# Reading the interface of a minibinder and a SnoaL-like protein

The target is a SnoaL-like domain-containing protein: MTDREKATRPEDLTRLFVERANAKDAEGLALLYEEDAVMAYPPGSRTVGRDAIRKLWEEALPHLPAFEPEEPLPTLISGDLALTSTPPKGGSGARAQVVRRQSDGTWLRVLDQPEFTGR

The starting design is a 91-residue minibinder: SEFERIADEFEGIAKEYFAELAEAETREEMMAVYEELHEAWIDANEEGEEISEANDDVTGEEGGKMIAAYIIMRQRILKLVMELLEEIRRR

This is the structural model for those sequences.
Amino acid sequence: MTDREKATRPEDLTRLFVERANAKDAEGLALLYEEDAVMAYPPGSRTVGRDAIRKLWEEALPHLPAFEPEEPLPTLISGDLALTSTPPKGGSGARAQVVRRQSDGTWLRVLDQPEFTGR
Amino acid sequence: SEFERIADEFEGIAKEYFAELAEAETREEMMAVYEELHEAWIDANEEGEEISEANDDVTGEEGGKMIAAYIIMRQRILKLVMELLEEIRRR
């Protein structure tokens, strides 16, 4: 899709993830990440790179229930880096991402910890 | 699946801890119940991680089903942990 919305604020990435996950759009999900991004998932492992992230979600999304909308905590911004996070809610664990402002002013995920254990 | 079994077993354990929480009279007693549930949560997560790592070479449709089942297991478990924490906060 050449017309996919880009994140103009760091917290847009959280909303877009849920929207694209529920649309089963693994390609669109991967486009929320920098080419070399690292996702700490599945737990105990890492998925490195945009294409690997796309493949993980392409294979998993058909088997998952719908994702609930998330309300992010206030974004912390320092220069071109930001920390986005969401608290645990329902069956969803706490999440945090380091995101980076791109040259065109939009934001992408660099590091993604999609589930903290609570220690 | 093994992930479903882990979640089912945790659910049974959690019911026992909710019953203990109902009998707790002090915040120290309530937090002791949470600490035990938290250890059970760690054990369930470690078992799930071991299964996931042992099968990290499974791909395609079967791999996707395994990843999804693992995600669903963790969601079921975390929901119960958060319900117990919320009950403690209300009291």
């Amino acid at each position: 899709m050449t017309d996919r919305e880009k994140a103009t604020r760091p917290e847009d990435l959280t909303r877009l993830f849920v929207e694209r996950a529920n649309a089963k759009d693994a390609e669109g999900l991967a486009l929320l990440y920098e080419e070399d991004a690292v996702m700490a998932y599945p737990p105990g492992s890492r998925t490195v790179g945009r294409d690997a992230i796309r493949k993980l979600w392409e294979e998993a999304l058909p088997h998952l229930p719908a994702f609930e909308p998330e309300e992010p905590l206030p974004t912390l911004i320092s220069g071109d880096l930001a920390l986005t996070s969401t608290p645990p809610k329902g069956g969803s664990g706490a999440r945090a991402q380091v995101v980076r402002r791109q040259s065109d002013g939009t934001w992408l995920r660099v590091l993604d910890q999609p589930e903290f254990t609570g220690r | 699946s093994e992930f479903e079994r882990i979640a089912d077993e945790f659910e049974g354990i959690a019911k026992e801890y909710f019953a203990e929480l109902a009998e707790a009279e002090t915040r120290e007693e309530m937090m002791a119940v949470y600490e035990e549930l938290h250890e059970a949560w760690i054990d369930a997560n470690e078992e799930g991680e071991e299964i996931s790592e042992a099968n990290d070479d499974v791909t395609g449709e079967e791999g996707g089903k395994m990843i999804a089942a693992y995600i669903i297991m963790r969601q079921r478990i975390l929901k119960l942990v958060m319900e117990l924490l919320e009950e403690i906060r209300r009291r």

The site includes a target helix bearing Trp57, Ala60 and His63, and target loops around Pro43, Leu64, Gly91 and Glu115. The binder faces it with helices 2 and 3. Below, target residues are marked as such, and all others belong to the binder. Every structure and outcome here is computed, with nothing measured in a laboratory. Each trial mutates the running best, initially the starting design, and is compared with it.

## Helix 3 and its neighbours on helix 2

What does Gly64Met+Met82Leu, at two distant points on helix 3, do to binding?

Prediction: The pair is predicted to diminish binding. Gly64 only grazes target Glu59, Ala60 and His63, and Met82 brushes target Gly90. The variant cannot be placed reliably, so its contacts are unknown. Methionine may crowd the target helix where glycine fits.

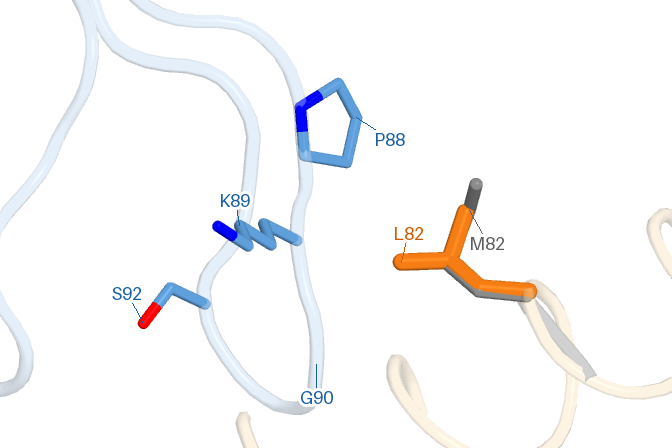
Met82Leu is overlaid on the earlier design's pose, with the old side chain gray, the new one orange, and target Pro88, Lys89, Gly90 and Ser92 blue. Throughout, dashed lines are the polar contacts of just the one model drawn; the text goes by what most predictions agree on, which may be fewer bonds.

How does Asn45Leu+Arg74His, on helices 2 and 3 respectively, fare?

Prediction: It is predicted to bind worse. Asn45 has no lasting partner, but Arg74 lies against target Pro43 and forms a salt bridge with target Glu115. No dependable complex emerges. Histidine, shorter and mostly uncharged, probably cannot keep that bridge.

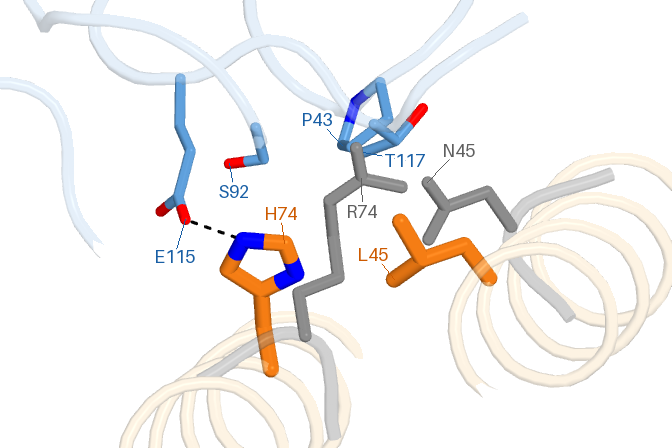
Asn45Leu+Arg74His is shown with target Pro43, Ser92, Glu115 and Thr117.

What follows from Ile67Val+Ala68Val, side by side on helix 3?

Prediction: Binding is predicted to diminish. Ile67 rests on target Ala60, and Ala68 on target His63 and Leu64. The variant's placement is uncertain, but trimming one side chain while enlarging the next may spoil a close fit.

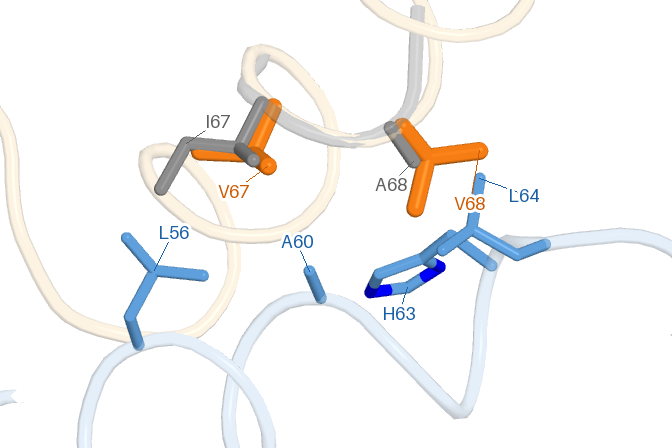
Ile67Val+Ala68Val is overlaid on the earlier pose beside target Leu56, Ala60, His63 and Leu64.

Does Lys65Tyr+Ile67Leu, in the same stretch, change binding?

Prediction: This variant is predicted to bind worse. Lys65 leans on target His63 and Ile67 on target Ala60, while their replacements have no trustworthy position. The target helix may be sensitive to side-chain shape, though neither mutation is tested alone.

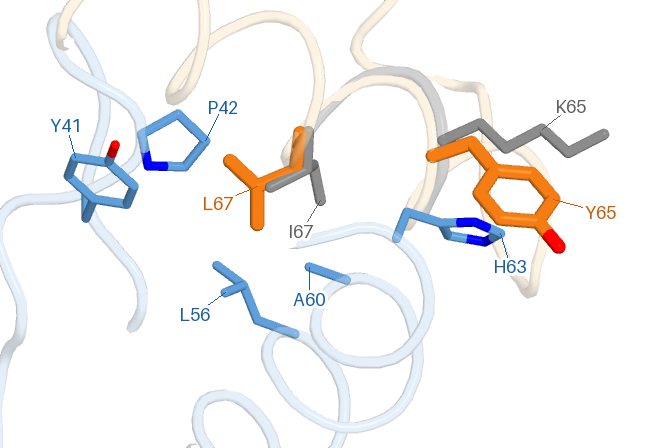
Lys65Tyr+Ile67Leu is superimposed on the earlier pose with target Tyr41, Pro42, Leu56, Ala60 and His63.

What is the effect of Arg74Lys+Gln75Met, midway along helix 3?

Prediction: Together they are predicted to diminish binding. Arg74 pairs with target Glu115, and Gln75 touches target Gly91. Lysine keeps the charge with less reach, and methionine gives up a polar amide. Without a credible complex, the cause stays open.

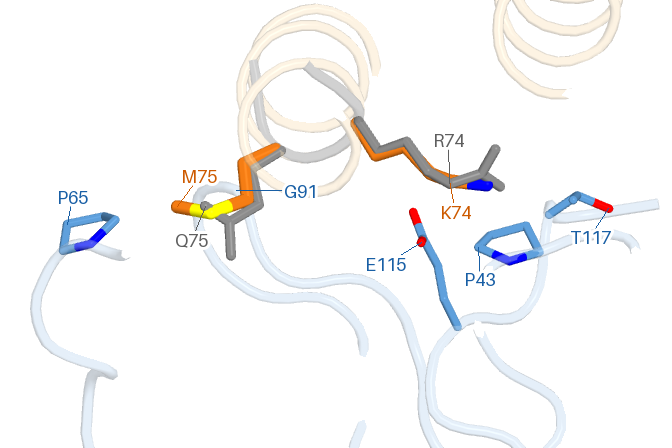
Arg74Lys+Gln75Met is overlaid on the earlier pose near target Pro43, Pro65, Gly91 and Glu115.

How does Ser52Leu+Arg74Phe, on helices 2 and 3, compare?

Prediction: Worse binding is predicted. Ser52 only skims target Pro42, whereas Arg74 supplies the charge that meets target Glu115. The new arrangement is unresolved, but phenylalanine cannot form a salt bridge, which plausibly contributes.

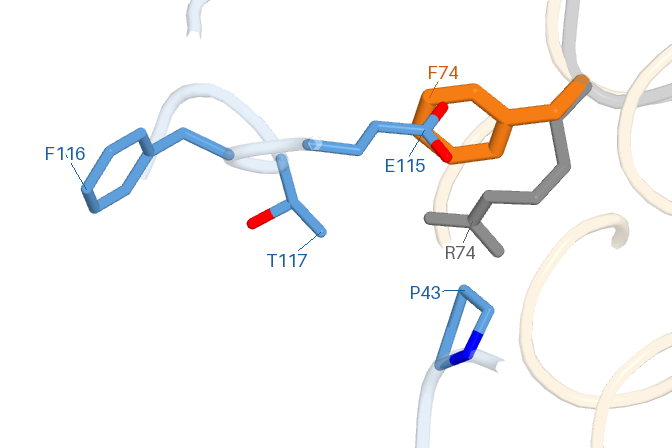
Arg74Phe is superimposed on the earlier pose beside target Pro43, Glu115, Phe116 and Thr117.

What happens with Glu61Leu+Arg74Lys, both on helix 3?

Prediction: The design is predicted to bind worse, so the start remains the running best. Glu61 sits at the fringe of target His63, and Arg74 meets target Pro43 and Glu115. No reliable placement shows whether losing the acid or shortening the base matters more.

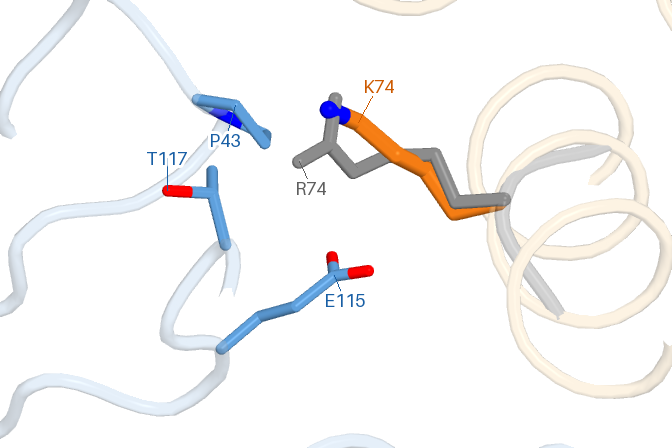
Arg74Lys is overlaid on the earlier pose with target Pro43, Glu115 and Thr117.

## The target loops around Gly90 and Pro43

What does Asp56Arg+Leu78Gln, in the connecting loop and helix 3, do?

Prediction: It is predicted to boost binding greatly and becomes the running best. Leu78 lies against target Gly91 and Ser92, whereas Gln78 meets target Lys89 and hydrogen-bonds to its backbone. Position 56 has no steady partner before or after.

The binder also shifts. Tyr34 gains a hydrogen bond to the target Gly90 backbone, Glu39 forms a salt bridge with target Arg119, and Trp41 moves from target Thr117 to target Gly90. Tyr70 leaves target Pro42, and Arg74 leaves target Pro43. An amide plausibly suits exposed loop backbone better than leucine does, but the two mutations share the credit.

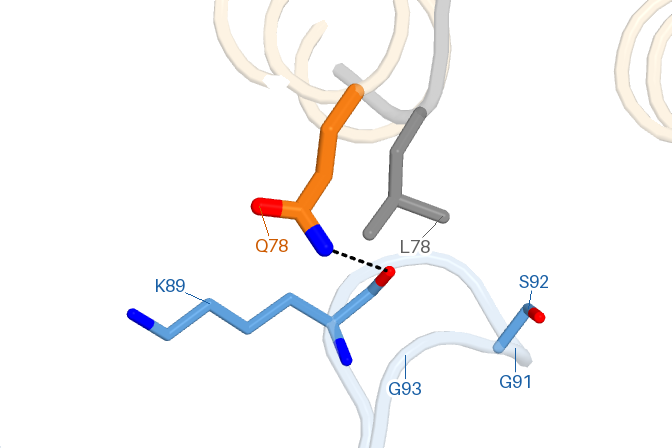
Leu78Gln appears with target Lys89, Gly91, Ser92 and Gly93.

How does Glu49Gln+Gly64Val, on helices 2 and 3, fare?

Prediction: It is predicted to bind far worse. Glu49 touches target Pro43 and hydrogen-bonds to target Thr117, and Gly64 lies close to the target helix. The variant finds no convincing fit. Branched valine may need more room than position 64 offers, although its effect is not isolated.

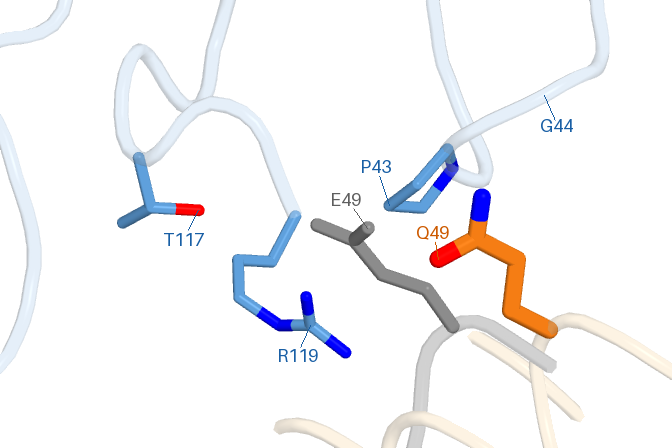
Glu49Gln is drawn with target Pro43, Gly44, Thr117 and Arg119.

What comes of Ile72Lys+Gln78Ile on helix 3?

Prediction: Binding is predicted to diminish sharply. Ile72 covers target Pro65, and Gln78 bonds to the target Lys89 backbone. The new contacts are unknown, but putting charge at a nonpolar contact and removing a hydrogen-bonding amide could both be costly.

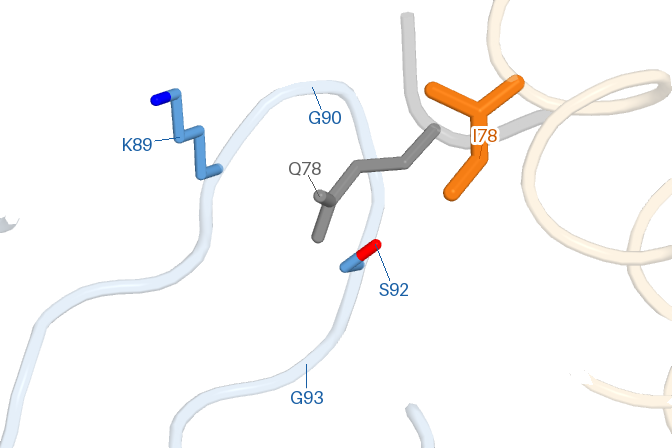
Gln78Ile is shown with target Lys89, Gly90, Ser92 and Gly93.

Does Asn45Tyr+Leu85Tyr, adding a ring to each of helices 2 and 3, alter binding?

Prediction: The pair is predicted to diminish it. Leu85 touches target Gly90, but neither tyrosine finds a steady partner. The hydrogen bonds from Glu49 to target Thr117 and Gln78 to target Lys89 disappear, as does Ile42's contact with target Gly118. The added bulk may unsettle the surrounding fit.

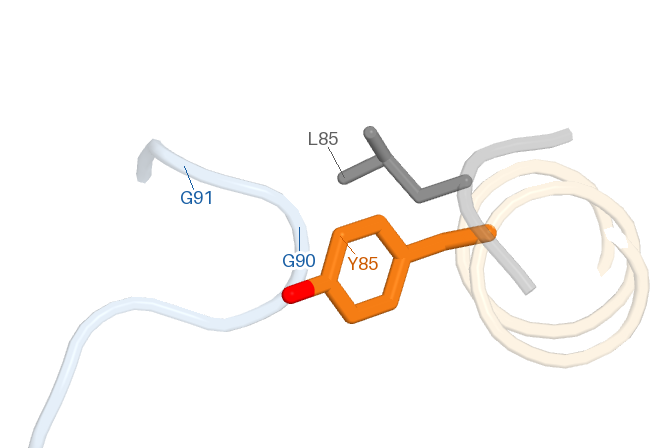
Leu85Tyr appears with target Gly90 and Gly91.

What does Gly64Ser+Arg74Leu do on helix 3?

Prediction: Much worse binding is predicted. Leucine cannot reproduce Arg74's salt bridge with target Glu115, and even serine may crowd the spot where Gly64 approaches target Ala60. Both explanations are inferences, since the variant's position is uncertain.

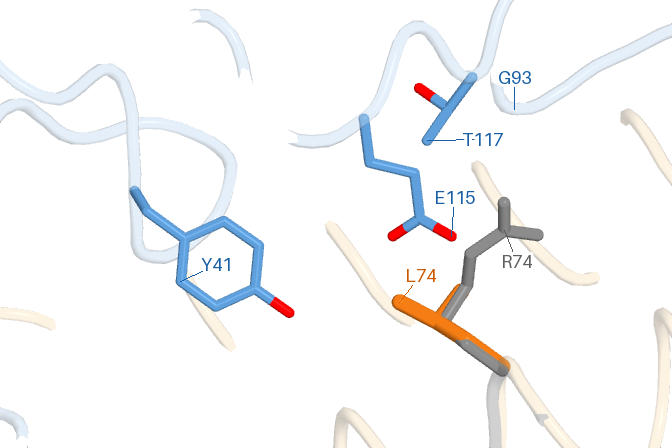
Arg74Leu is overlaid on the earlier pose near target Tyr41, Gly93, Glu115 and Thr117.

## Helix 2 and the surface around target Pro43 and Glu115

How does Glu49Arg+Arg74Lys, on helices 2 and 3, compare?

Prediction: It is predicted to bind about equally well and is not carried forward. Arg49 touches target Pro43 and Thr117 without Glu49's hydrogen bond, and Lys74 keeps the bridge to target Glu115, so lysine appears workable in this setting. Gains such as a salt bridge from Glu46 to target Arg119 may offset losses such as Gln78's bond to target Lys89.

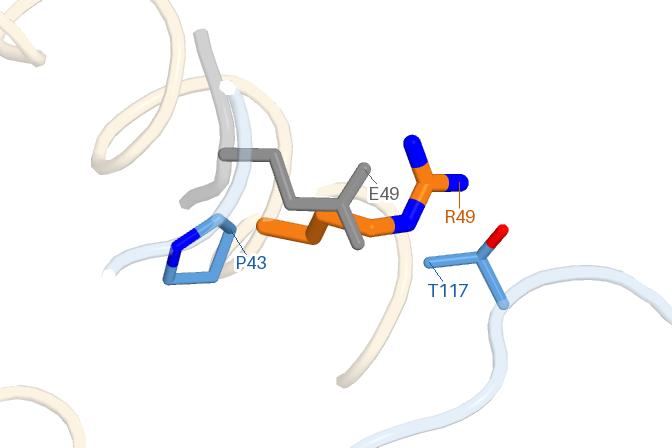
Glu49Arg is drawn with target Pro43 and Thr117.

What is the effect of Ser52Met+Glu53Ile, late in helix 2?

Prediction: The pair is predicted to boost binding and joins the running best. Ser52's hydrogen bond to the target Pro43 backbone gives way to Met52 lying against target Pro42 and Pro43. Glu53 contacts target Gly44, whereas Ile53 only brushes that loop. Elsewhere, Glu46 gains a bridge to target Arg119, Glu49 loses its bond to target Thr117, and Ile42 leaves target Gly118. Nonpolar cover for the proline rings may outweigh the lost bonds.

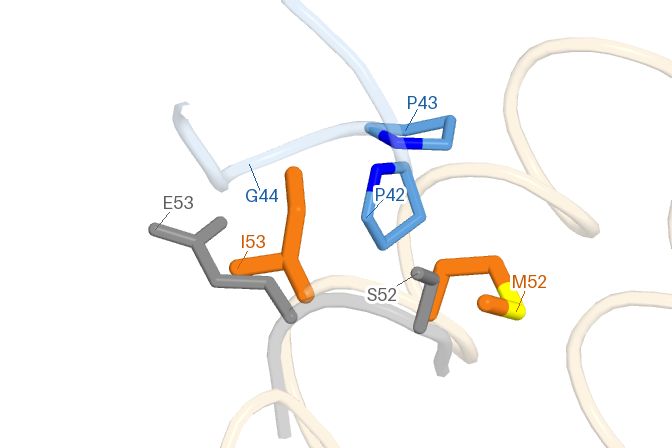
Ser52Met+Glu53Ile is shown with target Pro42, Pro43 and Gly44.

What happens with Glu49Arg+Glu61Lys, reversing a charge on each of helices 2 and 3?

Prediction: Binding is predicted to stay much the same, and the running best stands. Arg49 touches target Pro43 and Thr117 as Glu49 does. Glu61's backbone hydrogen bond to target Glu59 fades to a glancing contact with Lys61. Ile53 settles on target Pro43, while Gln78 loses its bond to target Lys89. Neither acid seems essential here.

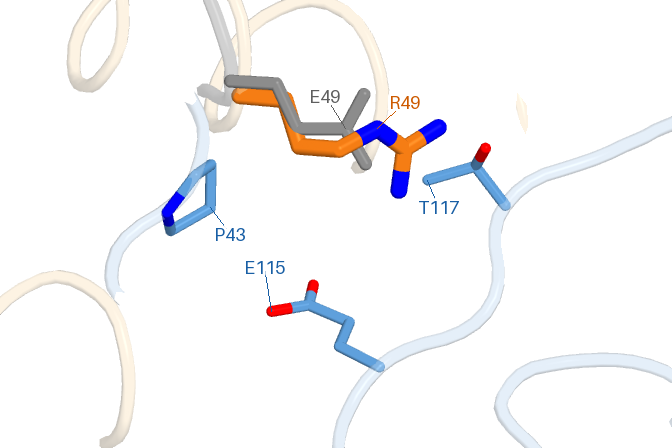
Glu49Arg appears with target Pro43, Glu115 and Thr117.

How does Trp41Gly+Glu49Arg, both on helix 2, fare?

Prediction: It is predicted to bind better and becomes the running best. Trp41 spans target Gly90, Gly91 and Ser92, whereas Gly41 scarcely reaches target Gly91. Arg49 stays on target Pro43 but trades target Thr117 for a salt bridge with target Glu115. Ile42 now meets target Gly91 and Gly118, and Asn45 hydrogen-bonds to the target Gly91 backbone.

In exchange, Tyr34 loses its bond to target Gly90, Met52 leaves target Pro42, and Ile71 leaves target Tyr41. Since the other Glu49Arg pairings are neutral, removing the large ring may let helix 2 settle where arginine becomes useful, though Trp41Gly is never tested alone.

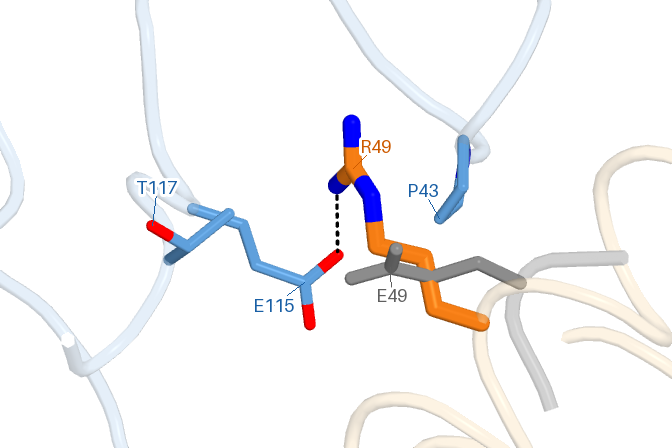
Glu49Arg is seen close up with target Pro43, Glu115 and Thr117.

## What this target wants from a binder

The overall best design carries Trp41Gly+Glu49Arg+Ser52Met+Glu53Ile+Asp56Arg+Leu78Gln and is predicted to bind far better than the start.

Its sequence is: SEFERIADEFEGIAKEYFAELAEAETREEMMAVYEELHEAGIDANEEGREIMIANRDVTGEEGGKMIAAYIIMRQRIQKLVMELLEEIRRR

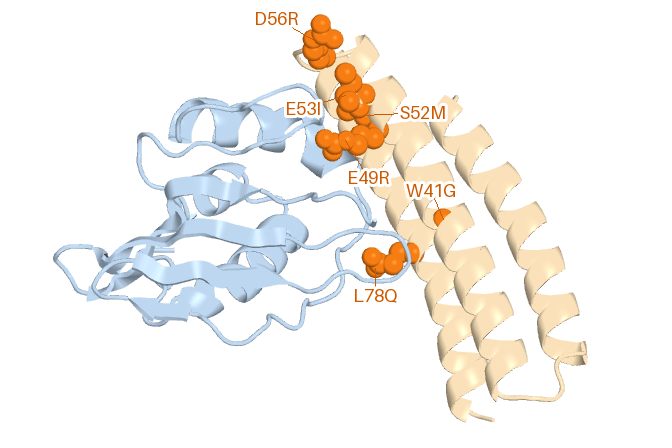
The whole final complex shows the target in pale blue and the binder in pale orange, with side chains that differ from the start as orange spheres.

The predictions favor a nonpolar centre, with Ile67, Ala68, Ile71 and Ile72 covering target Trp57, Ala60, Leu64 and Pro65, and Met52 and Ile53 against target Pro43. They favor complementary charges beside it: Arg49 and a basic residue at 74 for target Glu115, and Glu39 and Asp43 for target Arg119. Along the target's glycine-rich loop, they favor amides at 45 and 78 and, alongside Arg49, glycine at 41.

They disfavor larger residues at 64, uncharged ones at 74, reshaping or charging the nonpolar centre, and tyrosines at 45 and 85. Each warning rests on paired mutations, so the cost of any single change remains an inference.